The target is an HTH cro/C1-type domain-containing protein from bacteria.

Target sequence: MKTTFGEYIRLLRNKNELTLTQLAAKLDLDSANLSKIENGKRDFDEKRLPKLAKIFKLNLTELRNEYVTDQIGKHIYETNCTKQLLQVAEEKAEYRRKLNKTLQA

Starting nanobody, numbered sequentially along the chain: EVKLVESGGGLVQPGGSLRLSCAASGSVNGLLTTGWYRQTPGKQRDLVADIDLRDTINYGDSVKGRFTISRDNTKNTVYLQMNSLKPEDTAVYYCYGRLNSGKEYWGQGTQVTVSS

The two are predicted to dock like this:
Amino acid sequence: MKTTFGEYIRLLRNKNELTLTQLAAKLDLDSANLSKIENGKRDFDEKRLPKLAKIFKLNLTELRNEYVTDQIGKHIYETNCTKQLLQVAEEKAEYRRKLNKTLQA
Amino acid sequence: EVKLVESGGGLVQPGGSLRLSCAASGSVNGLLTTGWYRQTPGKQRDLVADIDLRDTINYGDSVKGRFTISRDNTKNTVYLQMNSLKPEDTAVYYCYGRLNSGKEYWGQGTQVTVSS
Repeated sequence: MKTTFGEYIRLLRNKNELTLTQLAAKLDLDSANLSKIENGKRDFDEKRLPKLAKIFKLNLTELRNEYVTDQIGKHIYETNCTKQLLQVAEEKAEYRRKLNKTLQA
Repeated sequence: EVKLVESGGGLVQPGGSLRLSCAASGSVNGLLTTGWYRQTPGKQRDLVADIDLRDTINYGDSVKGRFTISRDNTKNTVYLQMNSLKPEDTAVYYCYGRLNSGKEYWGQGTQVTVSS
């Protein structure tokens, strides 16, 4: 099953029989803002992930993975990123890991 | 953590019916897919049926039209209605759940025996 992060939130909300207004209140958002998030018109704020996990009794690490993979997938789609470019991006990520270890040494 | 408990197995004559239940507890809202596999001795577990958060249902080819999976979210329970049972349906039936991460949870299994 594949979802955007917003669709995932809507599926969780529907499974738990919460209205848009009820979930928005629990997240300290207005319902229009949550509606845009669910429809992919606005990004969910990563800082609210712990609250979302608490509301639905989810593992936070797994929820973060769902969020991050959606963000990466969106970037790949929006930029028409090729396999070759993804390989270069992974090499750059490895360089950053090595650079961080050197700076902390 | 998720715990899955099956019930409803037993002995039934060919052409009979059984209904299996799988009660889930723990961190159940993280489950993307819940369903049933079955295993005969010496073979791998085969998909019987599953249902996801979109209510998309998949059936194994050998059970289509005879088995029906359903879900009650208020009880966190998944059901398998098995009709027109055949001797080849004899197996241990396992409840199964899969998280977004791919982590799988399995029940202990319930024996279904179809014999005259």

All structures here are computed, and every effect on binding is a prediction drawn from them rather than a measurement.

## Candidate 1

The first mutation is Val28 to Ile in the binder's CDR1, where valine only grazes target Lys15. With it, the binder likely ranks alongside the starting design, which remains the reference. Isoleucine also just brushes Lys15, so its extra carbon appears to add little.

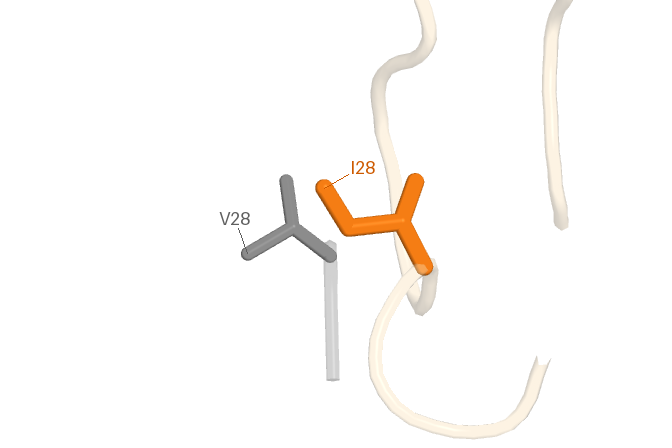
Val28 to Ile, with no target residue near enough to draw; close-ups show old side chains gray, new ones orange and target residues blue. In every panel, a dashed line is a polar contact in that particular model; the text follows the consensus of the predictions, so the two can differ.

## Candidate 2

Arg54 to Ile replaces a CDR2 residue that lies against target Met1 and Leu11, hydrogen-bonds to the Lys2 backbone and forms a salt bridge with Glu7. Predicted binding is about unchanged, and the reference stays. The variant cannot be placed reliably, so this only tentatively suggests that arginine's contacts are dispensable.

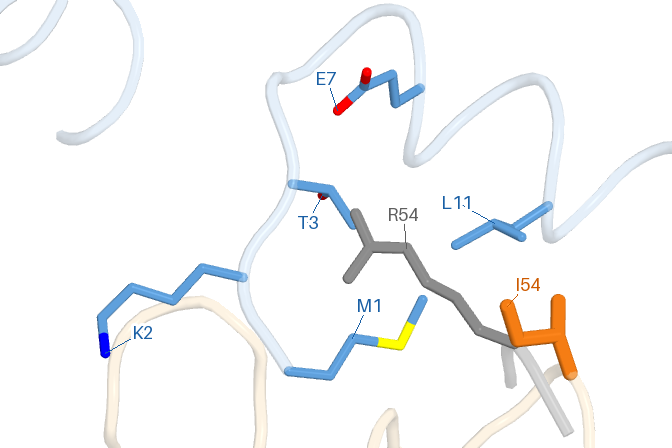
Arg54 to Ile, with target Met1, Lys2, Glu7 and Leu11.

## Candidate 3

Leu31 to Trp is paired with Asp52 to Gly. The binder's Leu31 has no consistent contact, while its Asp52 rests against target Met1. The result is probably a worse binder and is dropped. No dependable pose emerges, and neither mutation can be singled out.

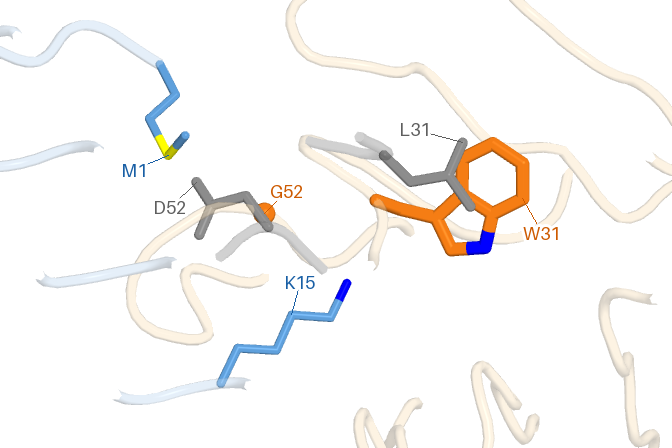
Leu31 to Trp and Asp52 to Gly, overlaid on the earlier pose, with target Met1 and Lys15.

## Candidate 4

Asp52 to Ile changes the same CDR2 neighbor of target Met1. It probably leaves the binder holding the target less tightly, and is not kept. The pose is uncertain, but a branched, nonpolar side chain may be a poor substitute for a small polar one here.

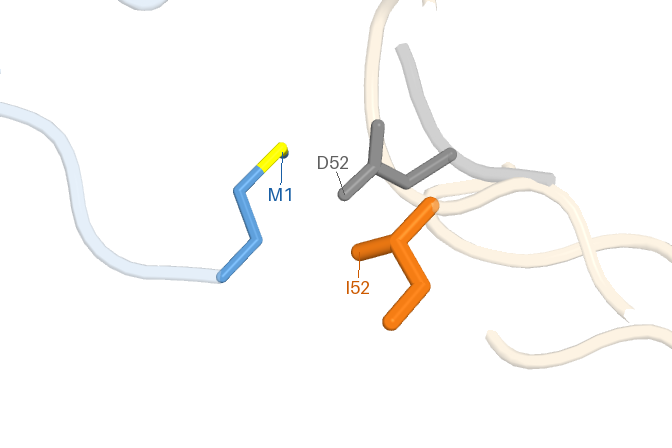
Asp52 to Ile, overlaid on the earlier pose, with target Met1.

## Candidate 5

Arg54 to Asp reverses the charge of the binder residue that contacts target Met1, Lys2, Glu7 and Leu11. The variant likely ranks above the reference as a binder, and replaces it.

Aspartate retains only the Met1 contact. Binder Gly30 gains a backbone hydrogen bond to target Tyr8, while binder Leu32 leaves Tyr8 and binder Asn100 loses a hydrogen bond to target Glu66. These exchanges do not clearly explain the gain, though a negative charge may suit the neighborhood of target Lys2.

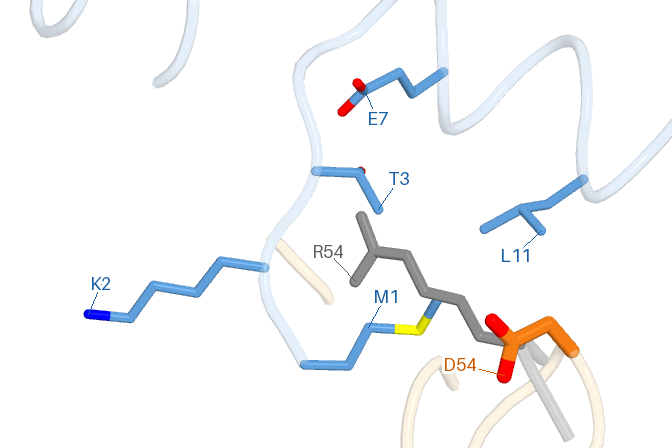
Arg54 to Asp, with target Met1, Lys2, Glu7 and Leu11.

## Candidate 6

Leu53 to Thr in CDR2 accompanies Ser101 to Phe in CDR3. The leucine sits against target Leu11 and Lys15, the serine against target Asn65 and Glu66. Modelled binding is impaired, and the pair is discarded.

Threonine only skims the leucine's partners, and phenylalanine lies against target Lys2 instead. Although binder Leu32 and Asn100 recover their lost contacts, poorer packing at either mutated site could outweigh that.

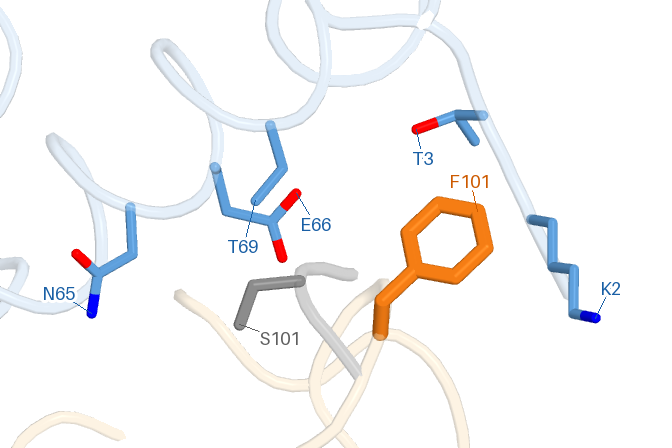
Ser101 to Phe, with target Lys2, Asn65 and Glu66.

## Candidate 7

Gly30 to Tyr is combined with Leu99 to Arg. The glycine backbone hydrogen-bonds to target Tyr8, and the CDR3 leucine contacts target Glu62. This is probably a far worse binder, so the reference stands. Crowding by either larger residue is plausible, but there is no trustworthy pose to check.

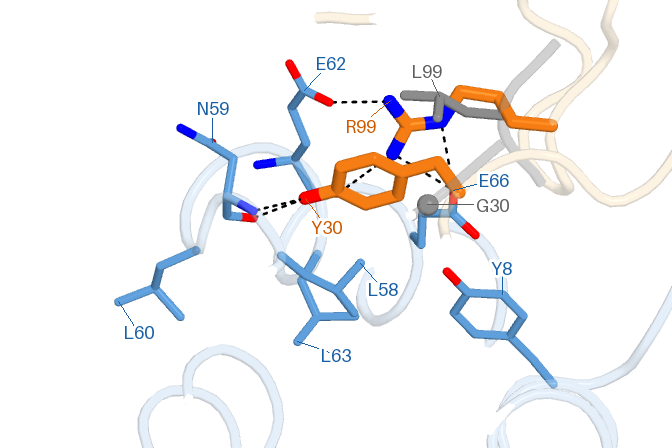
Gly30 to Tyr and Leu99 to Arg, with target Tyr8, Leu58 and Glu62.

## Candidate 8

Ser27 to Gly removes a CDR1 side chain at a position that hydrogen-bonds to target Glu62. Predicted binding is weaker, and serine is retained. Glycine makes only glancing contact with target Lys57 and Asn59. Despite added contacts elsewhere, the lost bond may be costly, as may a new approach of binder Arg98 to the similarly charged target Lys2.

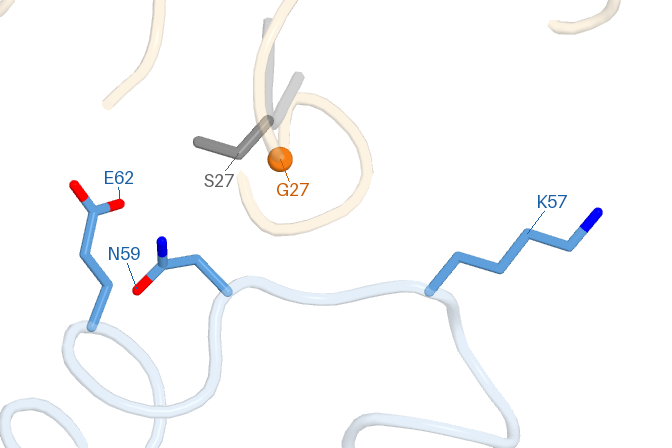
Ser27 to Gly, with target Lys57, Asn59 and Glu62.

## Candidate 9

Leu53 to Val shortens the binder side chain lying against target Leu11 and Lys15. With this mutation, the binder likely ranks far below the reference, which stays. The pose is unresolved, but valine, like threonine earlier, may be too short to reach this stretch of helix.

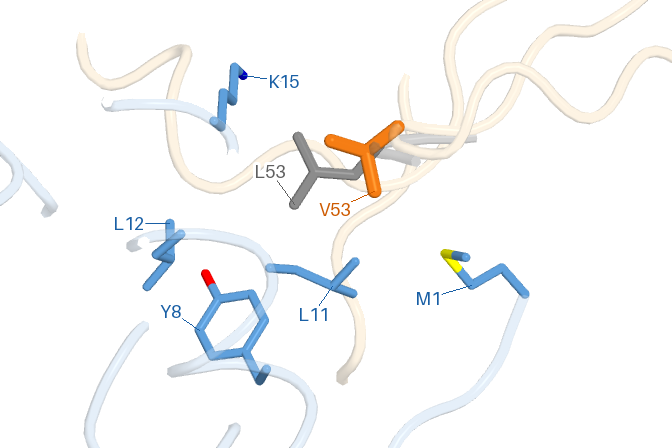
Leu53 to Val, with target Tyr8, Leu11, Leu12 and Lys15.

## Candidate 10

Asp54 to Pro comes with Asn100 to Ser. The aspartate touches target Met1, while the CDR3 asparagine hydrogen-bonds to target Thr3 and rests against Glu66. Computed binding is severely impaired, and both are dropped. No reliable placement is found; proline could distort CDR2, or serine could fall short of Thr3.

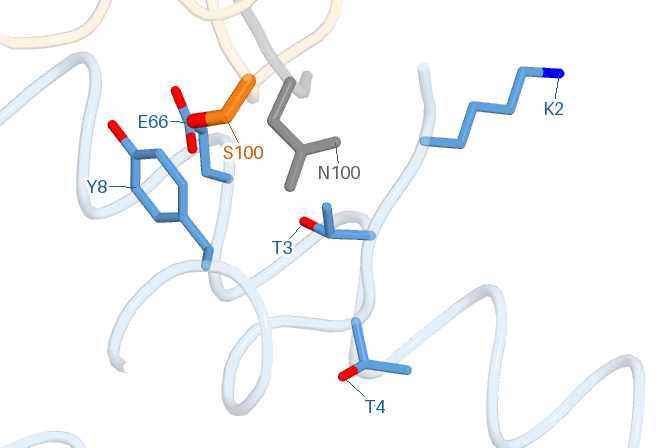
Asn100 to Ser, overlaid on the earlier pose, with target Thr3 and Glu66.

## Candidate 11

Ser101 to Lys introduces a positive charge where the binder meets target Asn65 and Glu66. It is probably a much worse binder and is set aside. With no credible pose the cause is unclear, but a nearby glutamate evidently does not ensure that lysine helps.

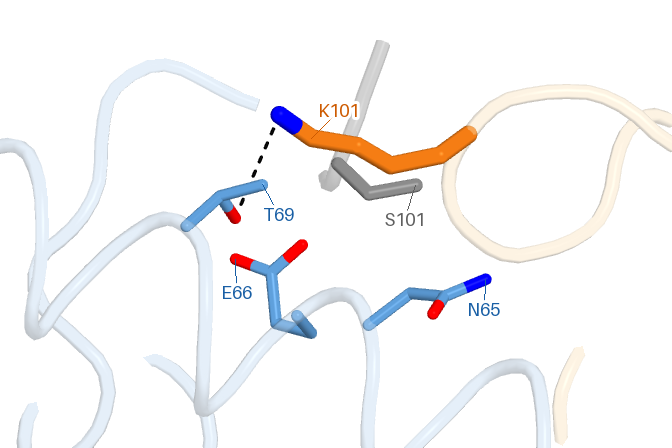
Ser101 to Lys, with target Asn65, Glu66 and Thr69.

## Candidate 12

Asn29 to Tyr is paired with Asp52 to Glu. The asparagine hydrogen-bonds to the backbone of target Phe56, and the aspartate contacts target Met1. Together they probably loosen binding, so neither is kept.

Tyrosine lies against target Lys57 and gives up the Phe56 bond, while glutamate adds a bond to the Met1 backbone. The lost Phe56 bond is one possible cause.

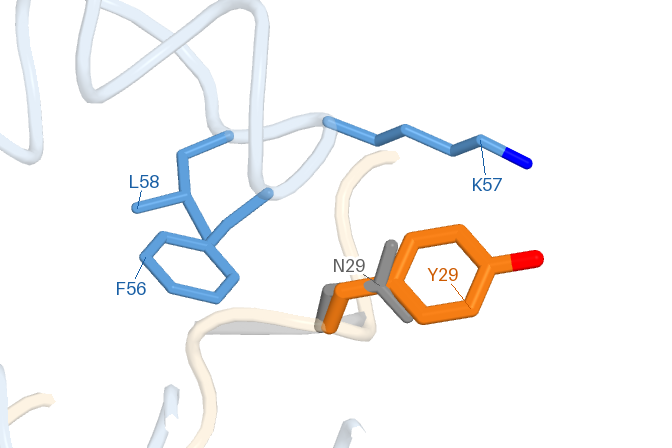
Asn29 to Tyr, with target Phe56, Lys57 and Leu58.

## Candidate 13

Asn29 to Tyr now accompanies Gly30 to Leu, altering the binder residues bonded to target Phe56 and Tyr8, respectively. The variant likely ranks below the reference as a binder and is not adopted.

Both new backbones bond to Tyr8. Tyrosine meets target Leu12 and Lys15, and leucine meets Tyr8, Leu58, Glu62 and Leu63. However, the Phe56 bond disappears, as does packing by binder Leu99 and Asn100, suggesting that bulk in CDR1 displaces CDR3.

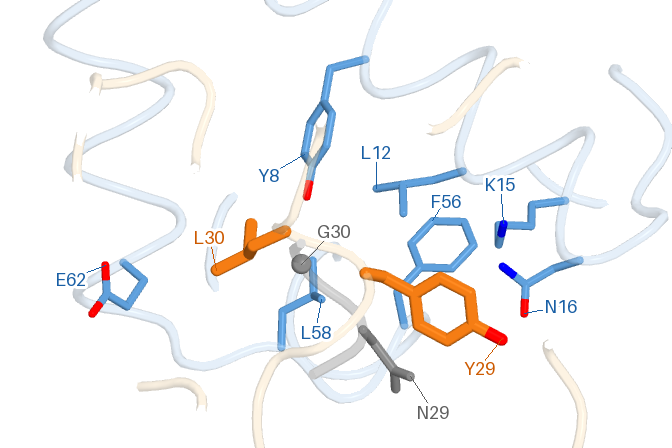
Asn29 to Tyr and Gly30 to Leu, with target Tyr8, Leu12, Lys15, Phe56 and Glu62.

## Candidate 14

Tyr105 to Arg replaces a CDR3 residue that hydrogen-bonds to target Glu62. Predicted binding is impaired, and the reference holds.

Arginine finds no lasting partner, and the binder shifts. CDR1 gains bonds to target Lys15 and Asn16, but binder Gly30, Leu99 and Asn100 lose contacts with target Tyr8, Glu62 and Thr3, respectively. The aromatic ring may help support the original arrangement.

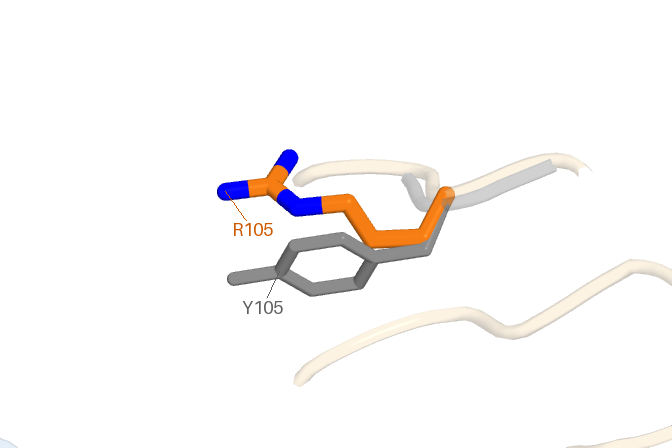
Tyr105 to Arg, with the old binder overlaid on the new pose and no target residue near enough to draw.

## Candidate 15

Asp52 to Asn neutralizes a binder side chain resting against target Met1. This is probably a better binder, and it becomes the reference. The contact is unchanged and does not explain the gain. Asparagine may keep a suitable size and polarity while easing repulsion from the binder's own Asp54.

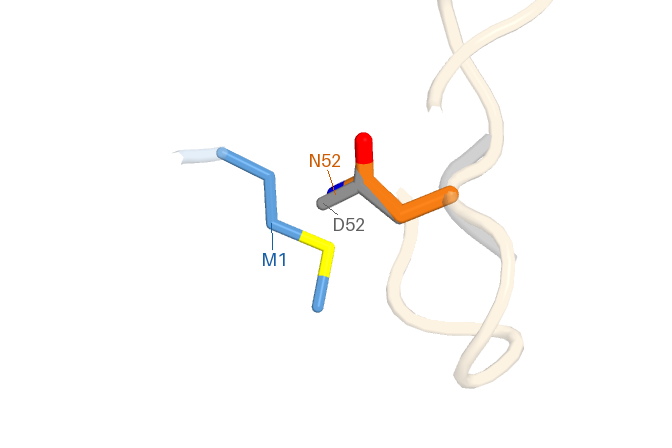
Asp52 to Asn, with target Met1.

## Candidate 16

Thr33 to Glu is combined with Asn100 to Thr. The CDR1 threonine scarcely reaches target Met1, whereas the asparagine hydrogen-bonds to target Thr3 and, through its backbone, Glu66. The pair probably weakens binding greatly and is discarded. The pose is undetermined. As in candidate 10, losing Asn100 is a plausible cause, but it is never changed alone.

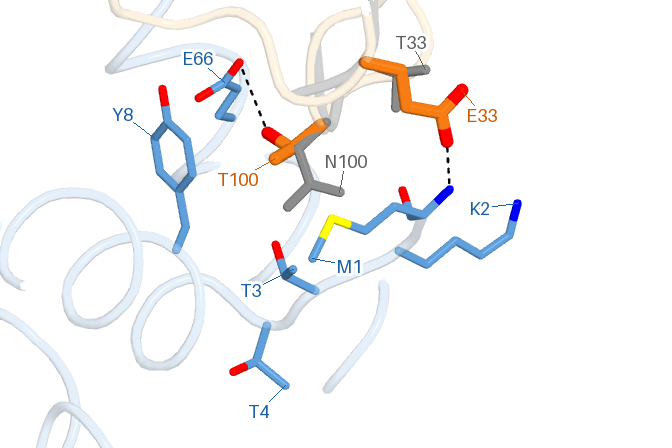
Thr33 to Glu and Asn100 to Thr, with target Met1, Thr3 and Glu66.

## Candidate 17

Thr34 to Glu comes with Ser101 to Tyr. The CDR1 threonine has no persistent contact; the serine touches target Asn65 and Glu66, bonding to the latter through its backbone. The variant likely ranks above the reference as a binder, and both mutations carry forward.

Glutamate also stays clear of the target. Tyrosine keeps serine's contacts, extends to target Glu62 and Thr69, and hydrogen-bonds to Asn65, while binder Leu53 gains target Tyr8. A ring with a polar tip plausibly suits this polar helix, though Glu34 may contribute indirectly.

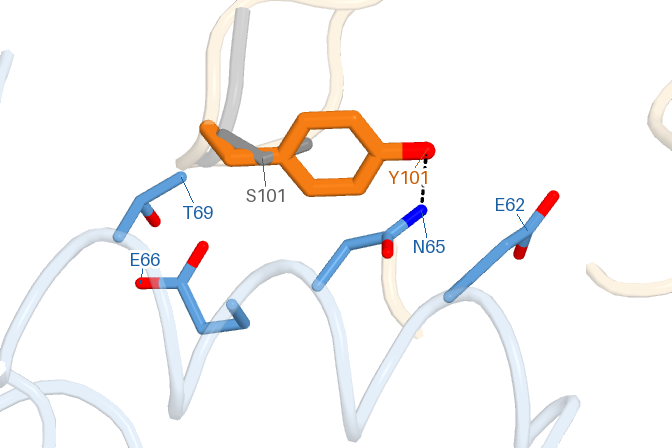
Ser101 to Tyr, with target Glu62, Asn65, Glu66 and Thr69.

## Candidate 18

Val28 to Ser is paired with Tyr105 to Phe. The valine now has no regular contact, and the tyrosine hydrogen-bonds to target Glu62. Modelled binding is improved, making this the reference.

Serine and phenylalanine only brush target Lys15 and Glu62, respectively. However, binder Lys103 gains a salt bridge with Glu62, and framework Asn73 settles against Lys15. Dropping the hydroxyl while keeping the ring may free Glu62 for lysine, although the mutations are not tested separately.

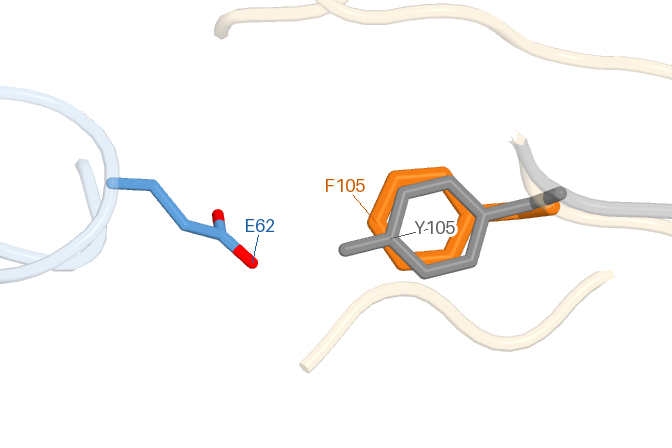
Tyr105 to Phe, with target Glu62.

## Candidate 19

Asn100 to Asp accompanies Tyr101 to Asn. The original asparagine bonds to target Thr3 and Glu66, and the tyrosine spans target Glu62, Asn65, Glu66 and Thr69. This is probably a worse binder, and the reference stays.

Asp100 keeps the Thr3 bonds and adds a salt bridge with target Lys2, but sits near the negative Glu66. Asn101 bonds to Glu62 yet loses Thr69 and the Asn65 bond, and binder Leu53 leaves target Leu12. Repulsion and reduced packing could each contribute.

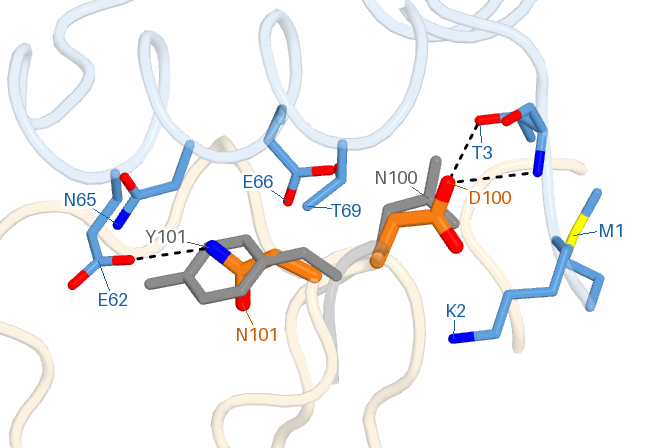
Asn100 to Asp and Tyr101 to Asn, with target Lys2, Thr3, Asn65, Glu66 and Thr69.

## Final design

Candidate 18 is the best overall, carrying Val28 to Ser, Thr34 to Glu, Asp52 to Asn, Arg54 to Asp, Ser101 to Tyr and Tyr105 to Phe. It is predicted to bind far better than the starting design, with moderate confidence in the modelled interface.

Final sequence: EVKLVESGGGLVQPGGSLRLSCAASGSSNGLLTEGWYRQTPGKQRDLVADINLDDTINYGDSVKGRFTISRDNTKNTVYLQMNSLKPEDTAVYYCYGRLNYGKEFWGQGTQVTVSS

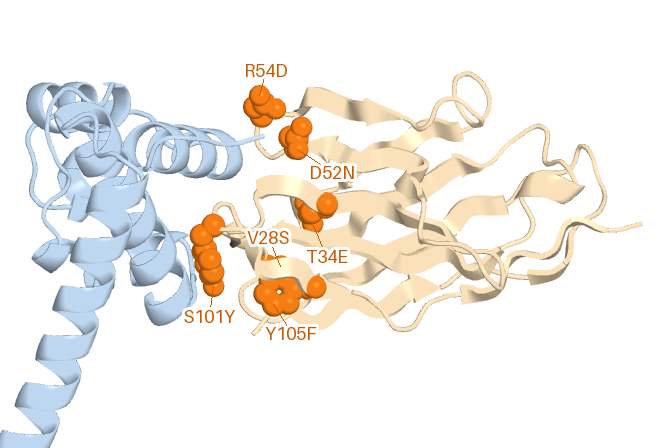
The final complex, with the target pale blue, the binder pale orange and the changed side chains as orange spheres.

## What the predictions favor

In CDR2, the predictions favor leucine at binder position 53, against target Tyr8, Leu11, Leu12 and Lys15, flanked by small polar Asn52 and Asp54 at target Met1. In CDR1, they favor compact hydrogen-bonding residues: Ser27, Asn29 and Gly30, which engage target Glu62, Phe56 and Tyr8, respectively.

In CDR3, they favor a neutral amide at 100 for target Thr3 and Glu66, tyrosine at 101 along the helix from Glu62 to Thr69, and an aromatic ring at 105. Binder Leu99 and Lys103 supply packing and a salt bridge at target Glu62.

The clearest things to avoid are shortening binder Leu53, isoleucine at 52, glycine at 27, lysine at 101 and arginine at 105. Bulk at 29 or 30 and replacement of Asn100 also look unfavorable, though that evidence comes only from paired mutations.